# Designing an antibody against a Hyphomicrobiales integrase

The target was a site-specific integrase from Hyphomicrobiales, possibly a single domain of it.

Target sequence: MRLYDRAGRRLYLNRAERKQFARSARAESPAMYLLCLTLLYTGCRISEALALTPQSFQRSSLSLSLVTLKRRRPGVVREIPVPRDLFAALDRVPEAPTSRLFPVHRATAWRMVKAVLARASISGAQAMPKGLRHGFGVNAIQCGVPLNLLARWMGHANMKTTAIYADATGPEERQIAARMW

Starting antibody Fv, heavy and light chains each numbered sequentially: VH: QVQLVQSGAEVKKPGASVKVSCKASGYTSILSEISWVRQAPGQGIEWMGWIMTVDDGTNYAQKVQGRVTMTTDRSTSTAYMDLRSLRSDDTAVYYCARSLLDFTKSEILNLGMDVWGQGTTVTVSS VL: DVVMTQSPLSLPVTLGQPASISCRSSQSLVHKEGDTYLNWFQQRPGQSPRRLIYKASNRDSGVPDRFSGSGSGTDFTLKISRVEAEDVGFYYCMQSLKTPSTFGGGTKVEIK

The predicted pose of the binder on its target:
């Protein structure tokens, strides 16, 4: 995994593009808008977001439990804190415990995300669901999130996978260093 | 528990600008609208526009379109309303108010203004 | 824009007696999938507005149960079952179904 392709093109959404994506997503149905915001604020894979049910809510911590789909072991679960009002909006979805919050096929969700990106005028190599996930990782590092916590949130088994974001430290690098002074 | 605290009163001359701040305390919200309204002396409430906190999208009332800019600063949880080219009929108390959104329908709907700032008196006189 | 019309403009009331304020909209405030997007606000003298009622009939947290909202479609009513001295001030209805949100002209409630 890398943040730039061999031609040097950026493979992640930057902060401005993340904002443009959120604004563009408002044109979708409320359910699909909430799906887009879930991808944006958790960095999870589309398939992981589509697996969410009422049982995924951890109300005491305002977090979502995600089943990590790239691991072979059953029951590998991670928790990611989410904004209080996003949590509340998601918590109002179906009452049945096994009902999916977003009952759409993965291909439909993937095409919807591509359409949202296109409407946001995001057309480079980053204009795909992986670009949202990378953008989450880059944004987290730029906000001072430790790599080990980010690895847990993103469901990485190997820190080498998460290490790709280490080079994304931007203007916050001085603020981070100052914590040691 | 949730409060909106606005900046203090302003006295301005015609043609000047005013920038009113609205600081949220007690919460962080990404899925709300911050509306700005005003109330001229002895008059009712006039909507000026809103800004969406997650994406800084705005919608301005036609009467003030072109003279108003609404912004947010997420690091300080503060919304701003900047009104330019002031006229005497801009004299009013300016309020910010938060609206929560309703996602339970096929479109996003506004639940109304559940939290209000204390108001900022702006007086425009020569 | 949706026009909101309140009546009466002034409502002198007697302490302990009921009071009723009407609000009419120029178009239905009922969303095609249900719910009515009508709000009521109270503005006490010298204070900012405070929401009393949302979705036509739901009382906000901390609002006394003497306040109730009713109505559907285009005709709405705010009732105060027993007026108290602290209820003096202006009352506004507001629709939030259509952009821009629009307010009624207000009703002044004062004690006789």
């Amino acid at each position: 995994m890398r943040l730039y392709d061999r031609a040097g093109r950026r493979l992640y959404l930057n902060r401005a593009e993340r904002k443009q994506f959120a604004r563009s997503a408002r044109a979708e149905s409320p359910a699909m808008y909430l799906l887009c915001l879930t991808l944006l604020y958790t960095g999870c894979r589309i398939s992981e977001a589509l697996a969410l049910t009422p049982q995924s809510f951890q109300r005491s911590s305002l977090s979502l439990s995600l089943v990590t789909l790239k691991r072979r072991r059953p029951g590998v679960v991670r928790e990611i804190p989410v904004p209080r009002d996003l949590f509340a909006a998601l918590d109002r979805v179906p009452e049945a415990p096994t009902s999916r919050l977003f009952p759409v096929h993965r291909a439909t969700a993937w095409r919807m995300v591509k359409a949202v990106l296109a409407r946001a005028s995001i057309s480079g190599a980053q204009a795909m669901p992986k670009g949202l996930r990378h953008g989450f990782g880059v944004n987290a590092i730029q906000c001072g999130v430790p790599l080990n916590l980010l690895a847990r949130w993103m469901g990485h088994a190997n820190m080498k996978t998460t290490a790709i974001y280490a080079d994304a430290t931007g203007p916050e690098e001085r603020q981070i260093a100052a914590r040691m002074w | 528990q949730v409060q909106l605290v606005q900046s203090g009163a302003e006295v301005k001359k015609p043609g000047a600008s005013v920038k009113v701040s609205c600081k949220a305390s007690g919460y962080t919200s990404i899925l709300s609208e911050i509306s700005w309204v005003r109330q001229a002396p002895g008059q009712g409430i006039e909507w000026m526009g809103w800004i969406m906190t997650v994406d800084d999208g705005t919608n301005y009332a036609q009467k003030v379109q072109g003279r108003v800019t609404m912004t947010t600063d997420r690091s300080t949880s503060t919304a701003y309303m900047d009104l330019r080219s002031l006229r005497s009929d801009d004299t009013a108390v300016y309020y910010c108010a938060r609206s929560l959104l309703d996602f339970t329908k096929s479109e996003i709907l506004n639940l109304g203004m559940d939290v209000w700032g204390q108001g900022t008196t702006v007086t425009v006189s020569s | 824009d949706v026009v909101m019309t309140q009546s009466p403009l002034s409502l002198p009331v007697t302490l302990g007696q009921p009071a009723s304020i009407s609000c009419r909209s120029s178009q239905s405030l009922v969303h095609k999938e249900g719910d009515t997007y009508l709000n009521w606000f109270q503005q006490r003298p010298g204070q900012s507005p405070r929401r009393l009622i949302y979705k036509a009939s739901n009382r906000d947290s901390g609002v006394p149960d003497r306040f109730s909202g009713s109505g559907s479609g285009t005709d709405f009513t705010l009732k105060i079952s027993r007026v108290e001295a602290e209820d003096v001030g202006f009352y506004y209805c507001m629709q939030s179904l259509k952009t821009p949100s629009t307010f009624g002209g207000g009703t002044k409630v004062e004690i006789k």

All structures and binding effects here are computed predictions, untested by experiment.

## Heavy CDR-H1 and CDR-H2

Following heavy L31Y/D55N/E107Q, the complex showed severely impaired predicted binding. Heavy Leu31 had packed against target Tyr33, Leu37, Asp85 and Leu86, while heavy Asp55 lay against target Ala22 and Arg23. The candidate had no reliable pose, so the individual effects were unclear.

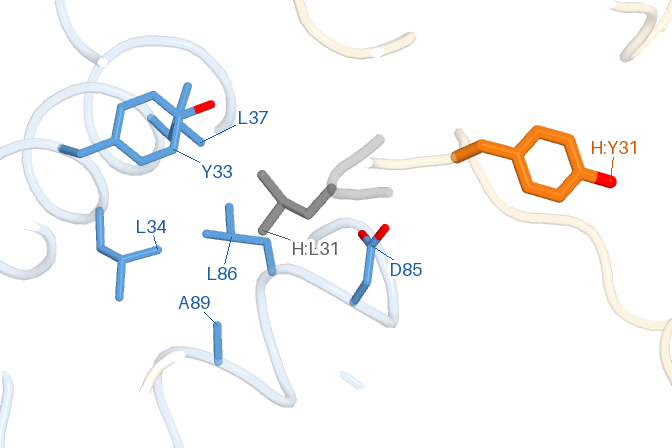
Heavy L31Y overlaid on the earlier pose near target Tyr33, Leu37 and Asp85, with the old side chain gray, the new one orange and target residues blue. Only one of the repeated predictions is pictured each time, with dashes for its possible hydrogen bonds; some don't hold up in repeat predictions, and the text doesn't count them.

Heavy L31H was predicted to fall far short of the parent, the best design so far. No dependable pose emerged. Leucine's largely hydrophobic surroundings probably suited a polar ring poorly.

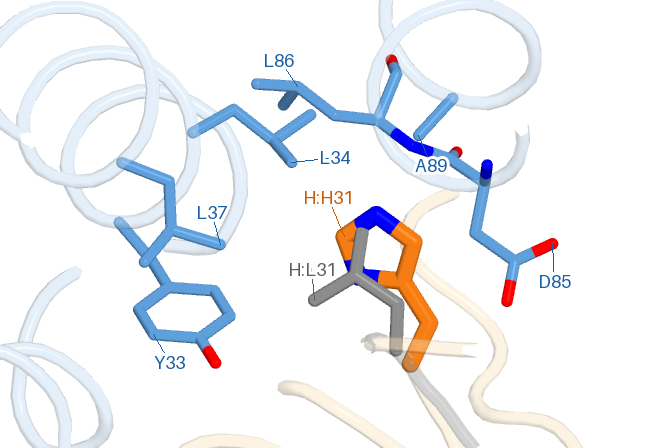
Heavy L31H with target Tyr33, Leu37, Asp85 and Leu86.

Against the parent, heavy L31M/D55F/S106P likely lost heavily on binding. Methionine kept position 31 hydrophobic, but phenylalanine removed a negative charge beside target Arg23 and proline constrained CDR-H3. Without a trustworthy pose, none could be singled out.

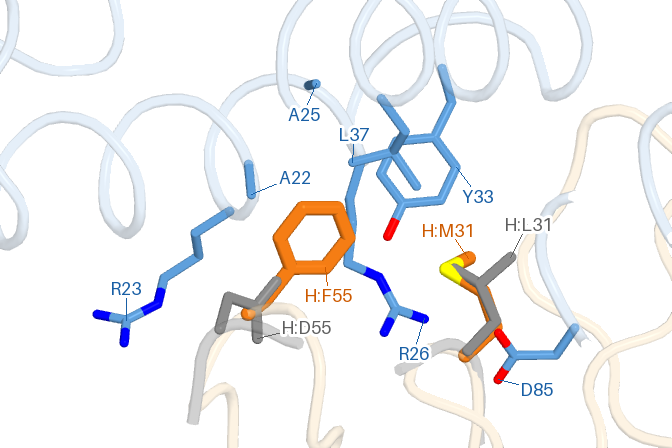
Heavy L31M/D55F overlaid on the earlier pose near target Arg23, Tyr33 and Asp85.

Heavy T53V came out ahead in predicted binding and became the parent. Neither threonine nor its similarly shaped, nonpolar replacement touched the target consistently, so contacts did not explain the gain.

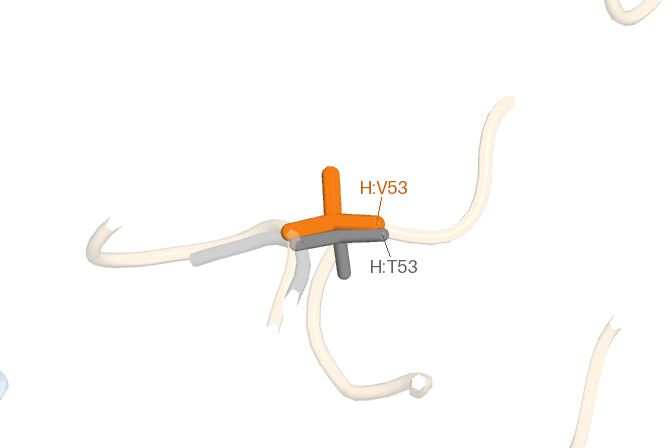
Heavy T53V, with no target residue near enough to draw.

## Heavy CDR-H3 and the neighboring loops

By the model's reckoning, heavy F103Y was a weaker binder than the parent. Both rings packed against target Pro30, Tyr33, Leu34 and Ala89. With those contacts unchanged, the cost may have come from placing a hydroxyl in a nonpolar patch.

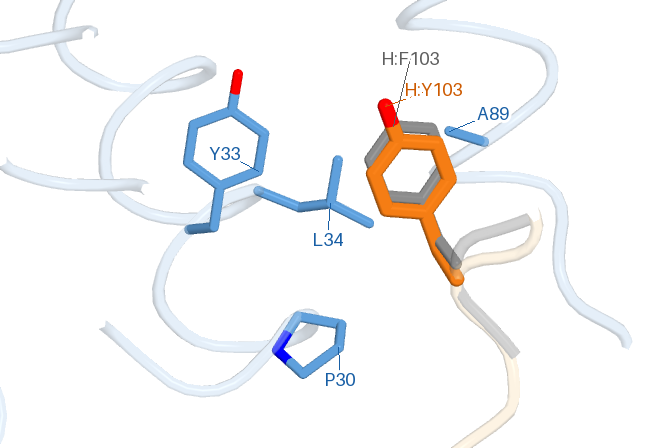
Heavy F103Y with target Pro30, Tyr33, Leu34 and Ala89.

Following heavy E107K, predicted binding was essentially unchanged, and the parent stayed. Both side chains only grazed target Pro30, which may explain why reversing the charge mattered so little.

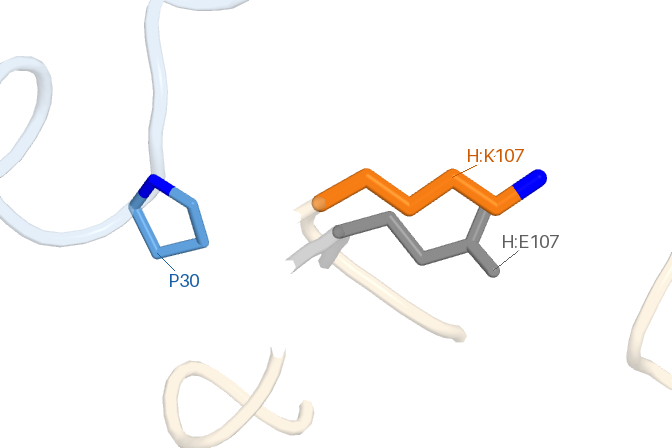
Heavy E107K beside target Pro30.

Heavy S29N/E107K with light S101F outperformed the parent in predicted binding, and all three were carried forward. Heavy Asn29 packed against target Asp85, which the parent's serine had only brushed. Heavy Lys107 remained peripheral, and light position 101 had no lasting target contact before or after.

Elsewhere, heavy Lys105 gained a salt bridge to target Glu95, while heavy Leu31 lost target Leu37 and heavy Phe103 lost target Pro30. The new contacts may have helped, but no single mutation could be credited.

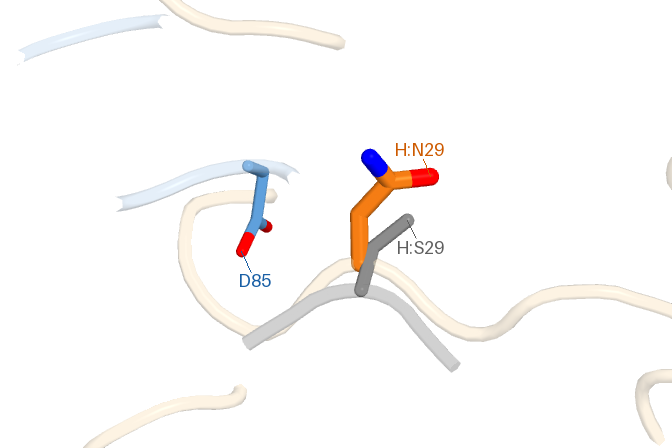
Heavy S29N beside target Asp85.

Against this parent, heavy F103L likely lost on binding. Leucine packed on target Pro30 but gave up Tyr33, Leu34 and Ala89. The heavy Lys105 salt bridge also vanished, though heavy Asp55 gained one to target Arg23. Together with F103Y, this suggested that the patch favored a broad, wholly nonpolar ring.

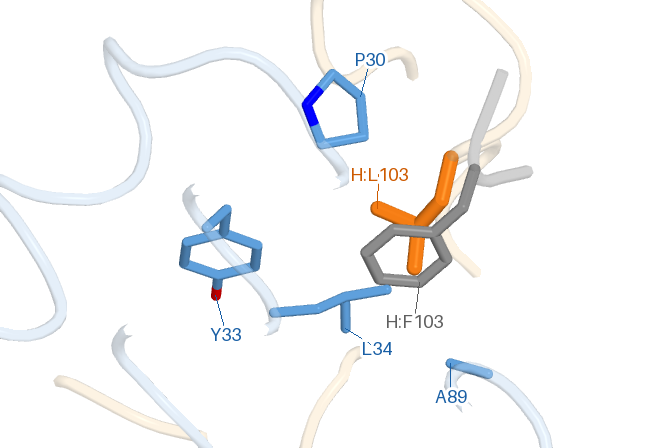
Heavy F103L with target Pro30, Tyr33, Leu34 and Ala89.

Heavy G57A/D102Y/K107G came out behind the parent in predicted binding. Heavy Ala57 turned a glancing contact with target Arg23 into packing, heavy Tyr102 newly brushed target Arg92, and heavy position 107 still skimmed target Pro30. These contacts did not account for the decline, although moving glycines can alter a loop's preferred shape.

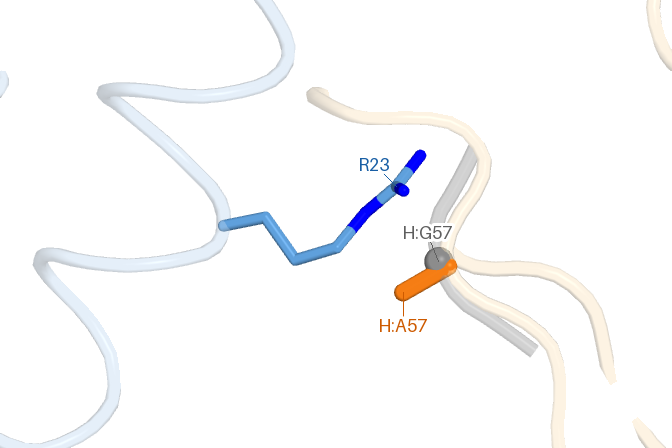
Heavy G57A beside target Arg23.

## The surface around target Tyr41 and Asp85

The model judged heavy L31K a much weaker binder than the parent and found no convincing pose. Leucine had packed on target Asp85 and Leu86, with its backbone hydrogen-bonded to Asp85. Despite that nearby acid, a positive charge apparently could not replace nonpolar packing.

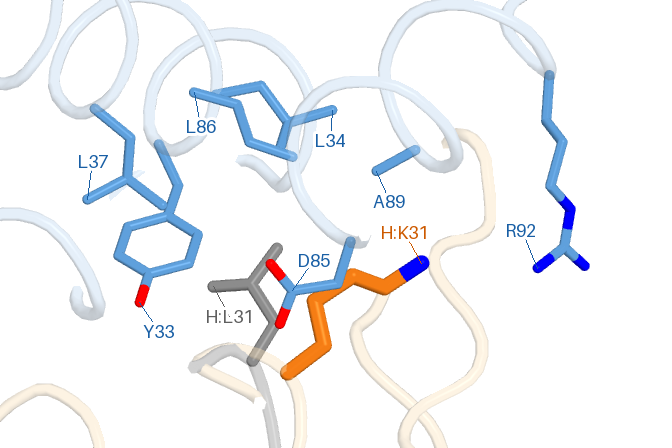
Heavy L31K with target Tyr33, Leu37, Asp85 and Leu86.

Following heavy T28V/V54L, predicted binding improved, and the pair joined the parent. Heavy Val54 had packed on target Tyr41, and the longer leucine reached Leu37 as well. Heavy position 28 had no persistent contact either way. Heavy Ile108 also picked up target Arg26, while heavy Asp55 lost target Ala22. Fuller hydrophobic packing was a plausible explanation, though V54L was never tried alone.

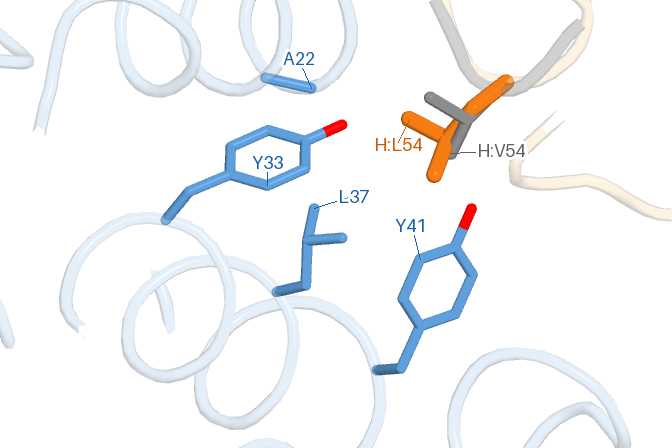
Heavy V54L with target Leu37 and Tyr41.

Heavy Y27R/K107T/I108V badly underperformed the parent in predicted binding. Heavy Tyr27 had hydrogen-bonded to target Asp85 and to the backbone of Arg84 and Asp85. Arginine traded those bonds for a salt bridge to Asp85 and still packed on Arg84, bringing like charges together. The shorter heavy Val108 kept target Pro30 and Tyr33 but lost Arg26, while heavy Thr107 stayed marginal.

Heavy Ile30 also lost target Tyr41, and heavy Leu31 lost its backbone bond to target Asp85. Although heavy Phe103 regained target Pro30, the changes suggested a loosened CDR-H1.

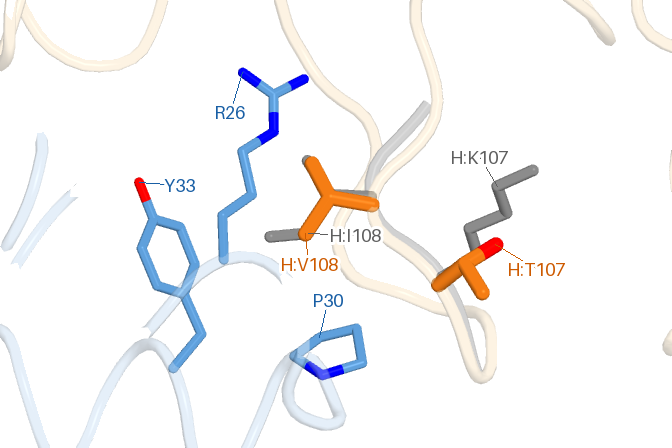
Heavy I108V/K107T near target Arg26, Pro30 and Tyr33.

## The charged and polar contacts

Against the parent, heavy E33G likely lost on binding. Glycine removed the salt bridge from heavy Glu33 to target Arg26, and heavy Ile108 lost its packing on that arginine too. New contacts from CDR-H2 to target Ala22 and Arg26 apparently did not compensate.

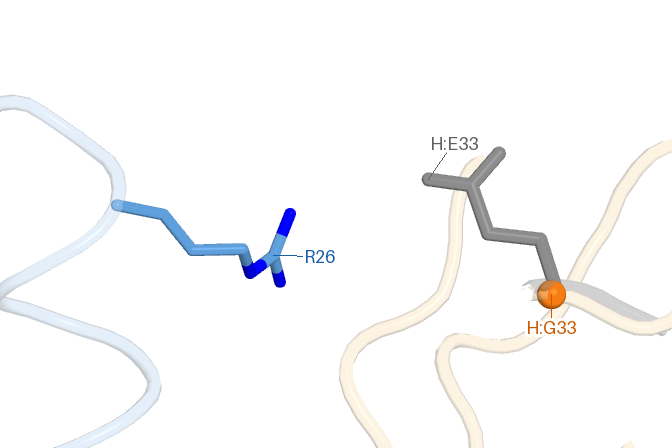
Heavy E33G beside target Arg26.

Heavy Y27R/L54G/S106E trailed the parent in predicted binding. This time heavy Arg27 held no steady contact, and heavy Gly54 lost target Leu37 and scarcely reached Tyr41. Heavy position 106 still only grazed target Pro30, while heavy Ile108 lost target Arg26. Any of these losses could have contributed.

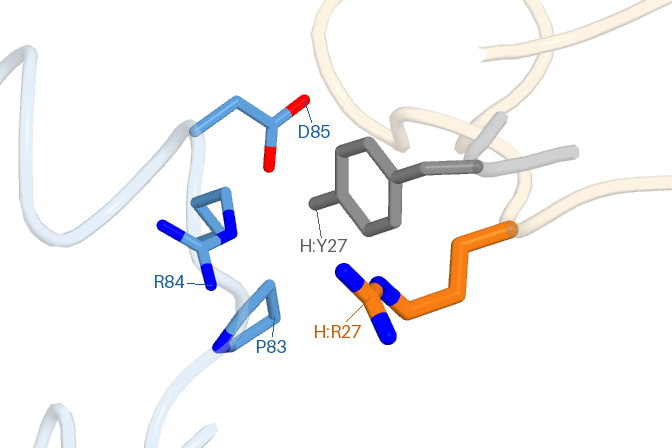
Heavy Y27R near target Pro83, Arg84 and Asp85.

## The hydrophobic patches and their edges

By the model's reckoning, heavy F103E/T104P bound far more weakly than the parent. No pose was credible. Glutamate put a charge where phenylalanine had covered target Tyr33, Leu34 and Ala89, a likely mismatch, but proline may also have distorted the loop.

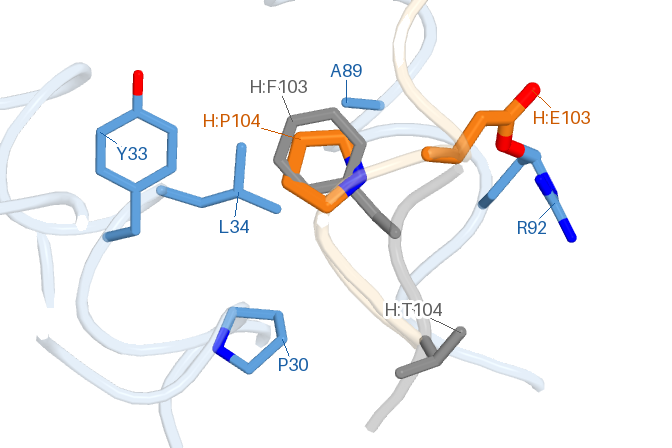
Heavy F103E/T104P near target Pro30, Tyr33, Leu34 and Ala89.

Following heavy L31E, predicted binding fell sharply, and the pose became uncertain. Glutamate would have brought a negative charge close to target Asp85. Since histidine and lysine had also fared poorly, losing leucine's nonpolar fit was the likelier common cause.

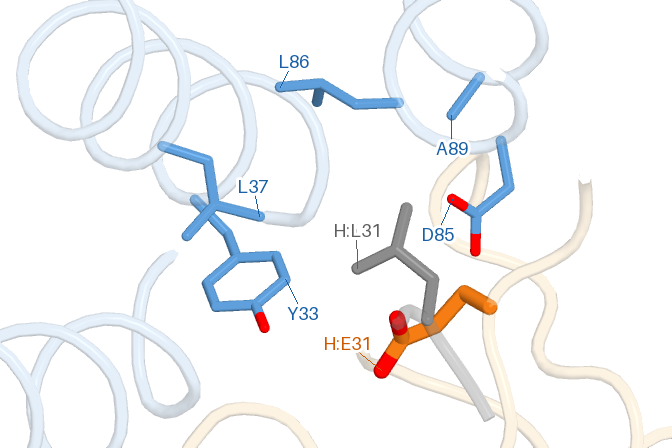
Heavy L31E overlaid on the earlier pose near target Leu37, Asp85 and Leu86.

Heavy E33Y/L54K/K105H was predicted to perform far below the parent. It removed the charged partners of target Arg26 and Glu95 and put lysine where leucine had met target Leu37 and Tyr41. Each change was plausibly costly, but no reliable pose was available to separate them.

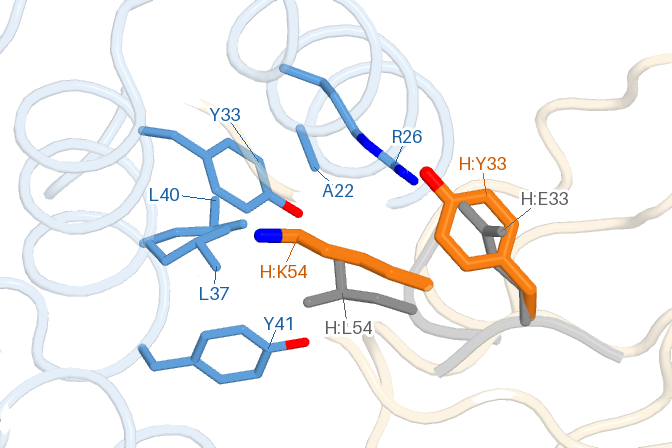
Heavy L54K/E33Y overlaid on the earlier pose near target Arg26, Leu37 and Tyr41.

## What this target wants from a binder

The best design carried heavy T28V/S29N/T53V/V54L/E107K and light S101F. It was predicted to bind far better than the starting antibody, with a confidently modeled interface.

Final sequence: VH: QVQLVQSGAEVKKPGASVKVSCKASGYVNILSEISWVRQAPGQGIEWMGWIMVLDDGTNYAQKVQGRVTMTTDRSTSTAYMDLRSLRSDDTAVYYCARSLLDFTKSKILNLGMDVWGQGTTVTVSS VL: DVVMTQSPLSLPVTLGQPASISCRSSQSLVHKEGDTYLNWFQQRPGQSPRRLIYKASNRDSGVPDRFSGSGSGTDFTLKISRVEAEDVGFYYCMQSLKTPFTFGGGTKVEIK

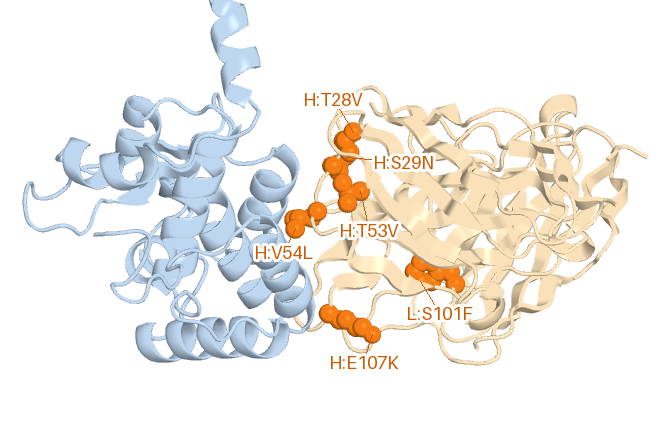
The final complex, with the target pale blue, the binder pale orange and mutated side chains as orange spheres.

The predictions favored hydrophobic heavy-chain side chains against the target's helices. Leucine at position 31 and phenylalanine at 103 had the clearest support, because single replacements at each fared worse. Less directly supported were heavy Leu54 on target Leu37 and Tyr41, heavy Ile30 on target Tyr41 and Pro83, and heavy Ile108 on target Arg26, Pro30 and Tyr33.

Around that core, the models favored hydrogen bonds to target Asp85 from heavy Tyr27 and the backbones of heavy Ile30 and Leu31, with heavy Asn29 packed alongside. They also favored complementary charges: heavy Glu33 with target Arg26, heavy Asp56 with target Lys19, and heavy Lys105 with target Glu95. Of these, only Glu33 was tested alone. Away from direct contact, valine was preferred to threonine at heavy position 53, while heavy position 107 tolerated either charge.

The predictions argued against polar or charged residues at heavy position 31, a hydroxyl or a smaller side chain at 103, and stripping the acid from 33. Arginine at heavy position 27 and lysine or glycine at 54 also looked unfavorable, though they appeared only in combination with other mutations.